The binder covers a largely helical surface on a nucleoid-associated protein from Candidatus Shapirobacteria, where exposed nonpolar side chains and a short glycine-containing loop are bordered by lysines. The binder is a 70-residue miniprotein that lays two helices across this surface. All structures and outcomes here are computed, and none has been confirmed by experiment.

Target sequence: MIDFSKFRRAPEQIGQKAKMAGQMFKIQKELAGVTTEYEEKGIKVVIKGGGLINAPKIKELEFEGEVEDKDIVEIINKALKESHQKSLKKLKEVSGDLQGMAGV

Starting binder: SIDELDRELDRAIKRFQKALRRLLRALNNPDASEEEIKEIRKELKKIMKEIAEVLFKLEVAIEEEEEENS

Structure prediction before any mutation:
């Protein structure tokens, strides 16, 4: 994390750019932590990532009771779809601030 | 110099914004390939590293100038 207190005496334009870049790093950290949990038919899938720089990864796959192979594939694909939509929604929500940095 | 680092920072921020727009378009496009998205994320990671490096150099340069003026 960039220590922004060290830029408080900088020329104002540089300080503003540093602050905006800090928001960029904070947002990336928040997006990297996005977690999708999907559970159906005794199958639980946990997916993390899918934001700015982190590809989505399946972190957990748990089974409760006896499950069929076709259901495992189905539920993983549903979980991946939900993870994609959640990450995209979050990225859209935060991206306006990042795209507006050009005015500094 | 501080001025050179400031211009470098400005260019890197603009590259980040362009790559971010590319990522958003690709994620909204159901026909975009996983490889295309991976490439854009790799570029964003590179740009963020460049921004962090320039900010560190600016921090040092500004502190050195402040100490000389104290």
């Amino acid at each position: 994390m960039i220590d922004f207190s060290k830029f408080r005496r900088a020329p104002e334009q540089i300080g503003q750019k540093a602050k905006m870049a800090g928001q960029m790093f904070k947002i990336q950290k928040e997006l990297a932590g996005v977690t999708t949990e999907y559970e159906e038919k005794g199958i639980k899938v946990v997916i993390k990532g899918g934001g700015l720089i982190n590809a989505p990864k399946i972190k957990e796959l748990e089974f409760e009771g006896e499950v069929e192979d076709k259901d495992i594939v189905e539920i993983i694909n549903k979980a991946l779809k939900e993870s994609h939509q959640k990450s995209l929604k979050k990225l859209k929500e935060v991206s306006g601030d990042l795209q507006g940095m050009a005015g500094v | 110099s501080i001025d050179e680092l400031d211009r470098e920072l400005d260019r890197a921020i603009k590259r980040f914004q362009k790559a971010l727009r590319r990522l958003l378009r690709a994620l909204n496009n159901p026909d975009a390939s996983e490889e295309e998205i991976k490439e854009i994320r790799k570029e964003l990671k590179k740009i963020m590293k460049e921004i962090a490096e320039v900010l560190f150099k600016l921090e040092v340069a500004i502190e050195e100038e402040e100490e000389e003026n104290s």

Binder helix 1 runs from target Ile14 and Lys17, past Met24 and Leu98, to Leu88 and His84. Helix 2 returns from the target loop at Gly50 to Ile53, over Phe25, to Phe7. Every change is made in the binder and compared with the working design, the best so far, which is initially the starting sequence.

In the first trial, Asp6Gln/Asp10Leu/Phe16Tyr/Leu44Val makes the predicted binding far inferior. The variant has no reliable placement, so only the old contacts offer clues. Both aspartates form salt bridges with target Lys17, Phe16 lies against target Met24 and Leu98, and Leu44 meets target Leu52. Removing the charges, adding a hydroxyl among nonpolar residues and shortening the leucine could each contribute.

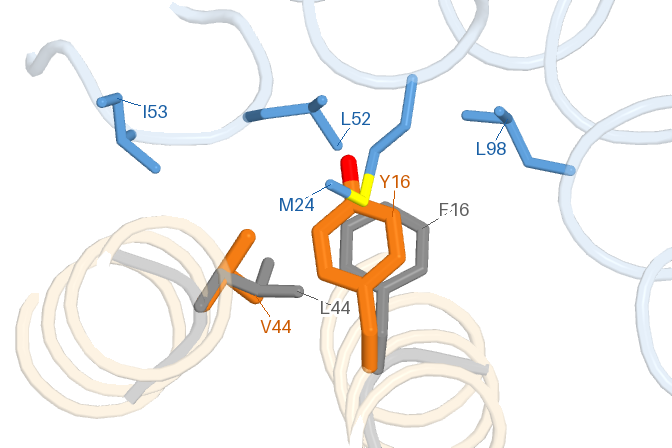
Phe16Tyr and Leu44Val, laid onto the earlier pose near target Met24, Leu52, Ile53 and Leu98, with old side chains gray, new ones orange and target residues blue. Each close-up shows one of several predicted models, with close polar atoms joined by dashes; the text follows the consensus of the predictions, so the two can differ.

The Glu66Ala variant is predicted to associate about as readily as the working design and is not kept. Glutamate and alanine alike only graze target Arg9, suggesting that this end of helix 2 contributes little.

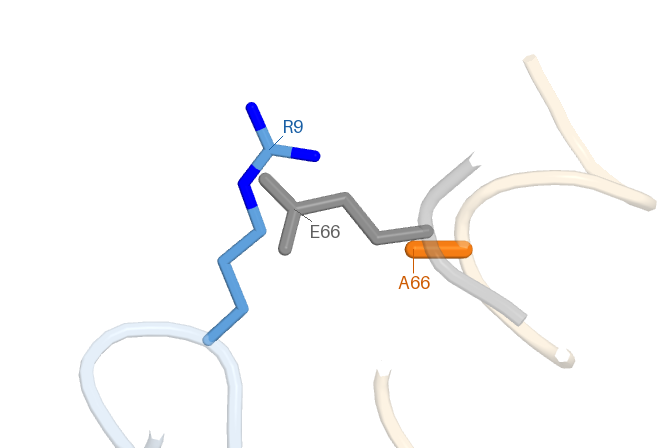
Glu66Ala beside target Arg9.

With Gln17Phe applied, predicted binding is enhanced. The glutamine in helix 1 hydrogen-bonds to the backbone of target Leu98 and Gln99. Phenylalanine gives up those bonds but lies against both residues, retains target Ala102 and reaches target Met20 and Met24. Covering these flexible, nonpolar methionines with a ring apparently outweighs the lost bonds and a few lost contacts nearby. This variant becomes the working design.

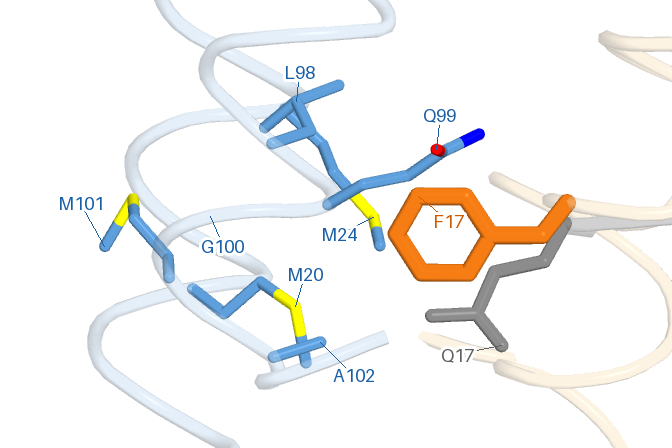
Gln17Phe among target Met20, Met24 and Leu98 to Ala102.

Asn28Arg makes no real difference to predicted complex formation and is set aside. Either side chain, at the end of helix 1, rests on target Leu88. The arginine also brings a positive charge near target Lys92, with no evident net cost.

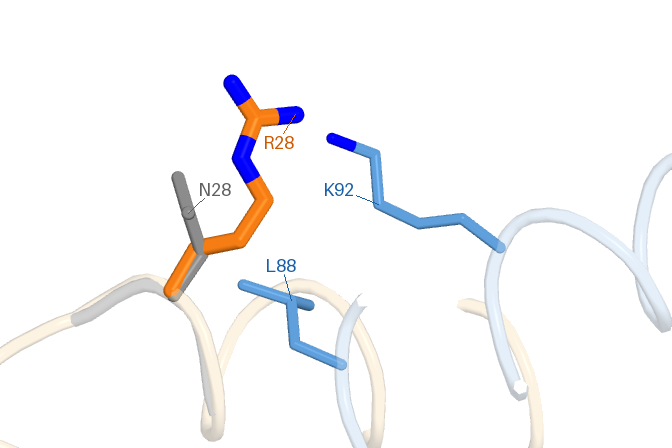
Asn28Arg with target Leu88 and Lys92.

For binding the target, Leu27Asn/Ile51Val/Glu59Val/Ile62Gly is predicted to be far inferior. Leu27 sits against target His84 and makes a backbone hydrogen bond with it, whereas asparagine only brushes that area. Val51 still meets target Phe25, and positions 59 and 62 have little contact before or after. Binder Phe17 also loses target Met24. The polar residue at 27 is a plausible cause, though glycine may destabilize helix 2 as well.

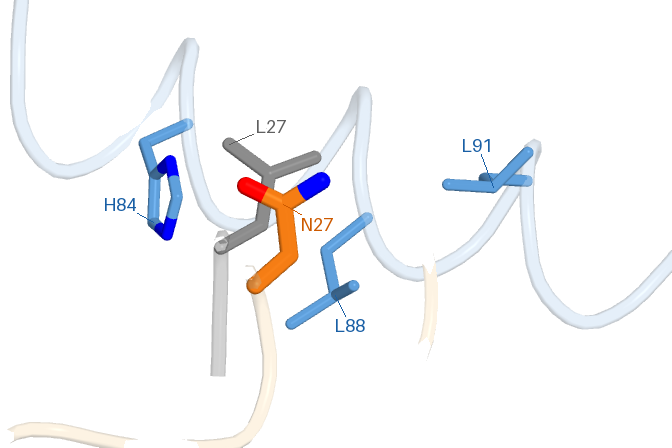
Leu27Asn near target His84, Leu88 and Leu91.

The Leu20His/Leu27Gln/Leu55Met/Ile62Val variant is expected to associate far less readily, and its position on the target is uncertain. The three leucines contact target Ser95, His84 and Ala18, respectively. Making two of them polar may weaken the nonpolar face of helix 1, but no single change can be blamed.

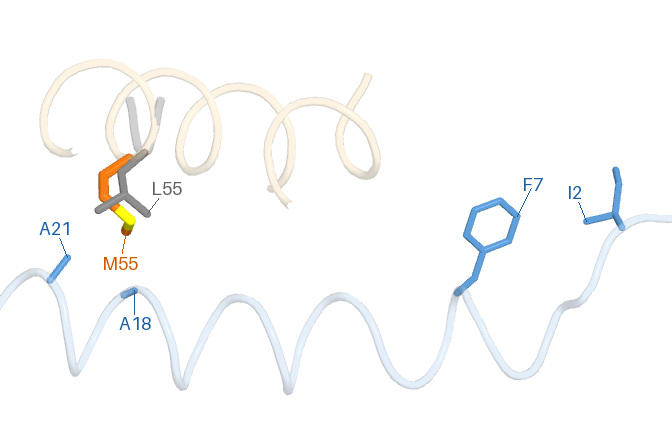
Leu55Met with target Ile2, Phe7, Ala18 and Ala21.

With Ile62Phe, predicted binding is maintained, and the working design stays as it is. Isoleucine skims target Phe7, while the larger ring reaches target Pro11 and Ile14. Extra contact at this edge brings no evident benefit.

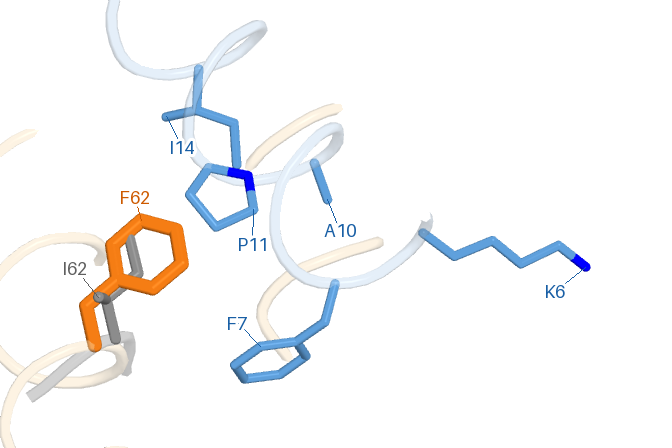
Ile62Phe near target Lys6, Phe7, Ala10, Pro11 and Ile14.

The predicted consequence of Phe17Trp/Leu23Ile/Leu24Ser/Glu66Ala is a loss in complex formation. Tryptophan keeps target Leu98, Gln99 and Ala102 but misses both methionines, so a larger ring does not ensure better coverage. Ile23 loses target Leu91, and Ser24 retreats from target Leu91 and Lys92. Since Glu66Ala was neutral alone in the starting design, the helix 1 changes are the likelier causes.

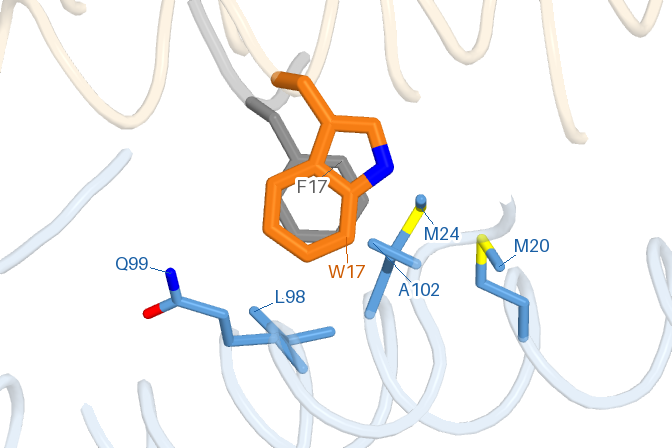
Phe17Trp with target Met20, Met24, Leu98, Gln99 and Ala102.

Phe16Val/Leu24Asp/Arg41Val/Ala52Phe leaves the binder far inferior in predicted binding. Arg41 in helix 2 hydrogen-bonds to the backbone of target Gly50 and Gly51 and lies along that loop, whereas valine can make no such side-chain bonds and meets only target Ile53. Val16 loses target Leu98, and Asp24 leaves target Leu91 and Lys92 for a hydrogen bond to Gln99. Phe52 touches target Phe25, as alanine did, and any benefit is hidden by the other changes.

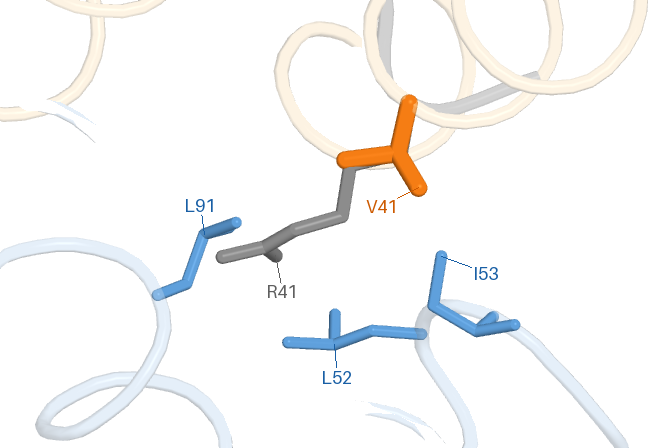
Arg41Val near target Leu52, Ile53 and Leu91, with the old binder laid onto the new pose.

The Asp10Glu/Arg21Glu/Leu24Ile/Ala52Tyr variant is predicted to associate more readily. Glu10 preserves the salt bridge to target Lys17 and also rests its longer chain against that lysine. Ile24 keeps target Leu91 and Lys92, and position 21 has no stable contact in either form. Tyr52 retains target Phe25, adds Ile2 and hydrogen-bonds to the backbone of Met1, while neighboring binder Leu55 gains target Phe4. Engaging the target's N-terminus is a plausible source of the gain, although no change is isolated. All four enter the working design.

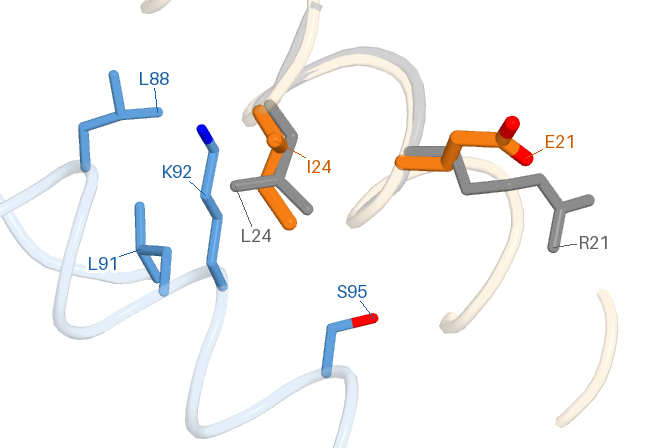
Leu24Ile and Arg21Glu near target Leu88, Leu91, Lys92 and Ser95.

With Leu27Val/Asn28Gln/Arg41Gly/Glu59Met applied, predicted binding is sharply reduced. Glycine at 41 gives up the hydrogen bonds to the target loop and nearly all contact with it. Met59 stays against target Lys6 and Phe7 but loses the salt bridge to Lys6 and a hydrogen bond to the Asp3 backbone. Val27 and Gln28 remain in contact with the target, so the lost polar anchors are the more apparent explanation.

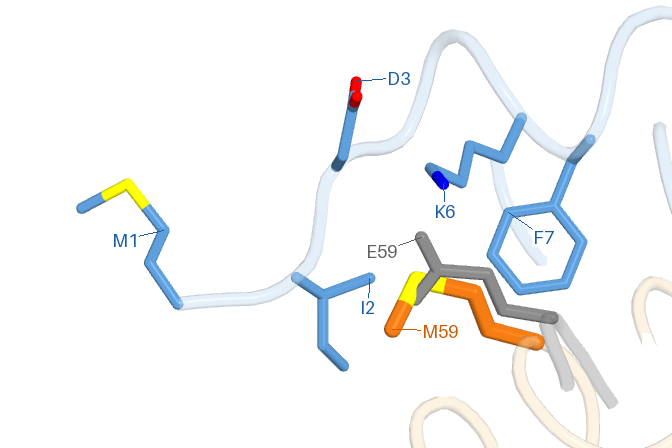
Glu59Met with target Met1, Ile2, Asp3, Lys6 and Phe7.

Glu10Ala/Phe17Asp/Leu27Thr/Glu66Asp brings a large predicted loss in complex formation. Asp17 has no lasting contact with the patch that phenylalanine covers, consistent with a small, charged side chain being ill suited to methionine and leucine. Ala10 loses the salt bridge to target Lys17, and Thr27 scarcely reaches target His84. A new salt bridge between Asp66 and target Arg9 does not compensate.

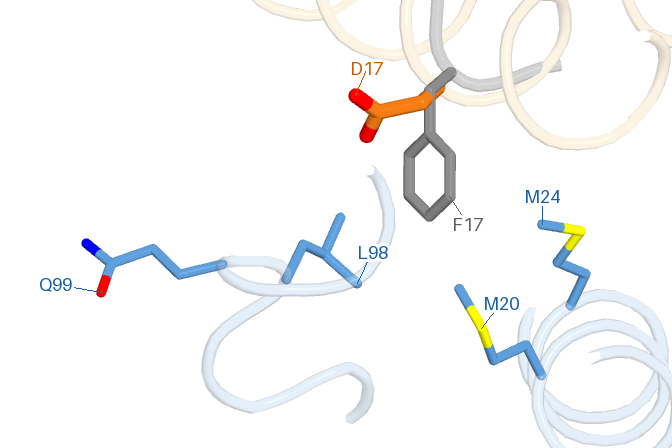
Phe17Asp with target Met20, Met24, Leu98 and Gln99.

In terms of predicted binding, Leu9Tyr/Glu10Gln/Phe16Met/Lys45Ile makes the binder far inferior. Gln10 cannot form the salt bridge to target Lys17, although Tyr9 gains a hydrogen bond to that residue's backbone. Met16 keeps target Met24 but loses Leu52 and Leu98, and Ile45 meets target Ile53 much as lysine did. The whole binder shifts, perhaps because both the charge pair and the central ring are gone.

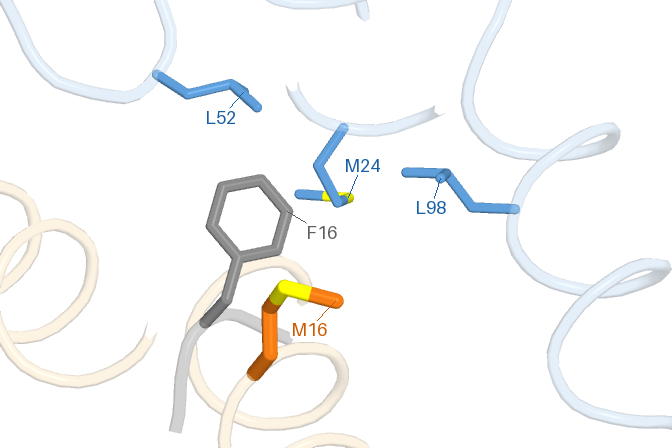
Phe16Met with target Met24, Leu52 and Leu98.

The Phe16Asp/Lys45Glu/Leu58Val/Glu66Arg variant is expected to associate far less readily, and no dependable arrangement of the complex emerges. Aspartate replaces a ring that lies among nonpolar target residues, where burying a charge is probably costly. The other changes reverse the charges beside target Ile53 and Arg9 and shorten a side chain that meets target Phe7 and Ile14.

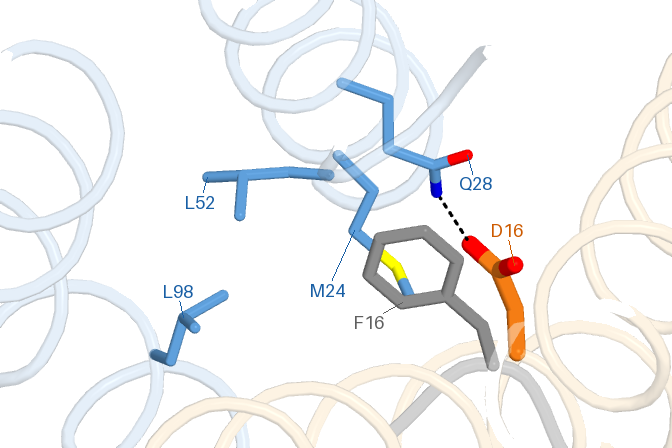
Phe16Asp near target Met24, Gln28, Leu52 and Leu98.

With Glu63Lys, predicted binding is maintained, and the change is not adopted. Lysine gives up the salt bridge to target Lys6 and finds no regular partner. That pair seems dispensable, possibly because binder Glu59 also pairs with Lys6.

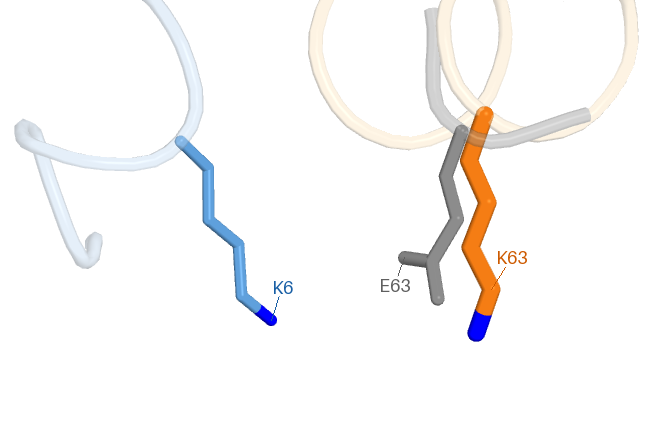
Glu63Lys beside target Lys6.

For Asp6Thr/Phe17Ile/Ile24Phe/Ile51Trp, the predicted effect on complex formation is a large loss, with no trustworthy pose. Threonine removes a charge that pairs with target Lys17, and isoleucine removes the ring over target Met20 and Met24. The bulkier residues at 24 and 51 could crowd target Leu91 and Phe25, but these possibilities cannot be separated.

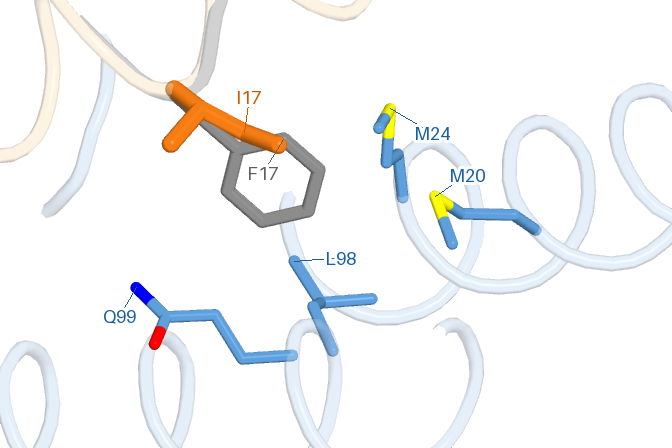
Phe17Ile, laid onto the earlier pose near target Met20, Met24, Leu98 and Gln99.

Leu55Ile makes predicted binding inferior. Leucine, in helix 2, fits among target Ile2, Phe4, Ala18 and Phe25. Isoleucine keeps Ile2 and Ala18 and picks up Phe7, but loses Phe4 and Phe25. Because the two side chains are isomers, this single change suggests that shape matters here, with branching near the backbone fitting less well.

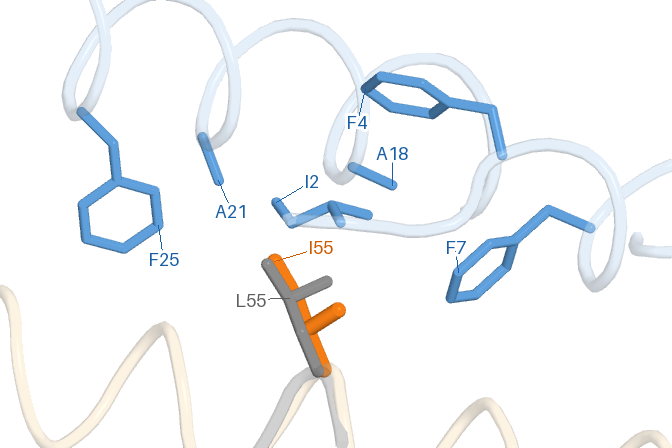
Leu55Ile among target Ile2, Phe4, Phe7, Ala18, Ala21 and Phe25.

The Phe16Trp/Asn28Asp/Leu58Glu/Glu63Tyr variant is predicted to associate far less readily. Trp16 keeps the partners of phenylalanine, and Asp28 gains a salt bridge to target Lys92. However, Glu58 loses target Phe7 and puts a charge against Ile14, while Tyr63 trades target Lys6 for Arg8. Binder Glu10 also loses its salt bridge to target Lys17, and binder Phe17 loses target Met24. Either the new charge at 58 or the added bulk at 16 might disturb the fit.

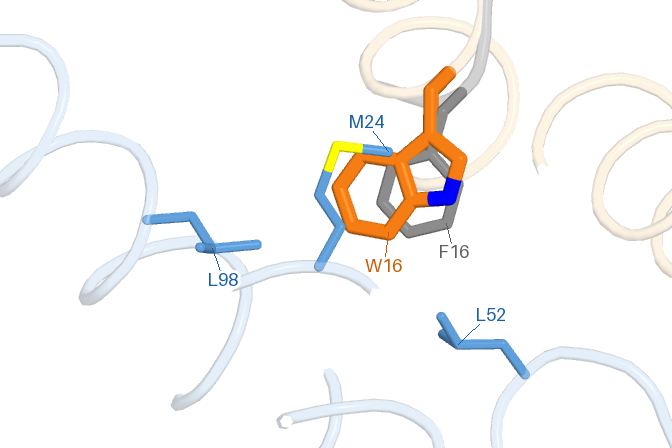
Phe16Trp with target Met24, Leu52 and Leu98.

The best design overall carries Asp10Glu/Gln17Phe/Arg21Glu/Leu24Ile/Ala52Tyr. Its predicted binding is far better than that of the starting binder, and its interface is modelled with confidence.

Final binder: SIDELDRELERAIKRFFKALERLIRALNNPDASEEEIKEIRKELKKIMKEIYEVLFKLEVAIEEEEEENS

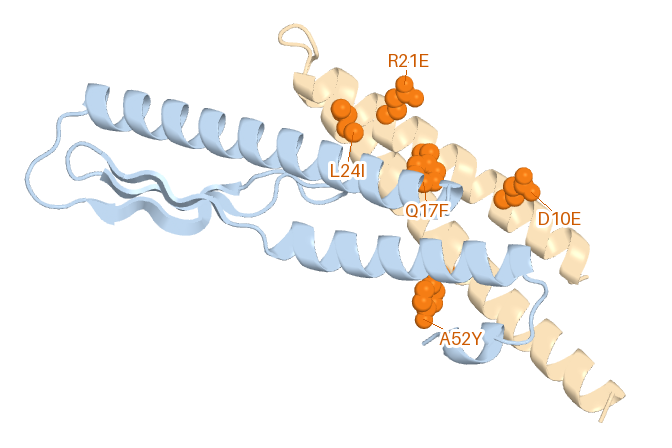
The final complex, with the target pale blue, the binder pale orange and side chains that differ from the start shown as orange spheres.

The predictions favor a binder that covers the target's nonpolar surface with closely fitting side chains. Single changes give the clearest support to phenylalanine at binder position 17, over target Met20, Met24 and Leu98, and to leucine at 55, among target Ile2, Phe4, Ala18 and Phe25. Combined changes suggest keeping Phe16 at the center, aliphatic residues at 20, 23, 24, 27 and 58, and Tyr52 against the target's N-terminus. They also favor polar anchors around this core: acidic residues at 6 and 10 for target Lys17, Glu59 for target Lys6, and Arg41 for the backbone of target Gly50 and Gly51.

Binder positions 28, 62, 63 and 66 tolerate the single changes tried, without gain. The predictions argue against putting charged or small polar residues on the nonpolar face, removing the anchors, or assuming that a larger or similarly hydrophobic side chain will fit equally well.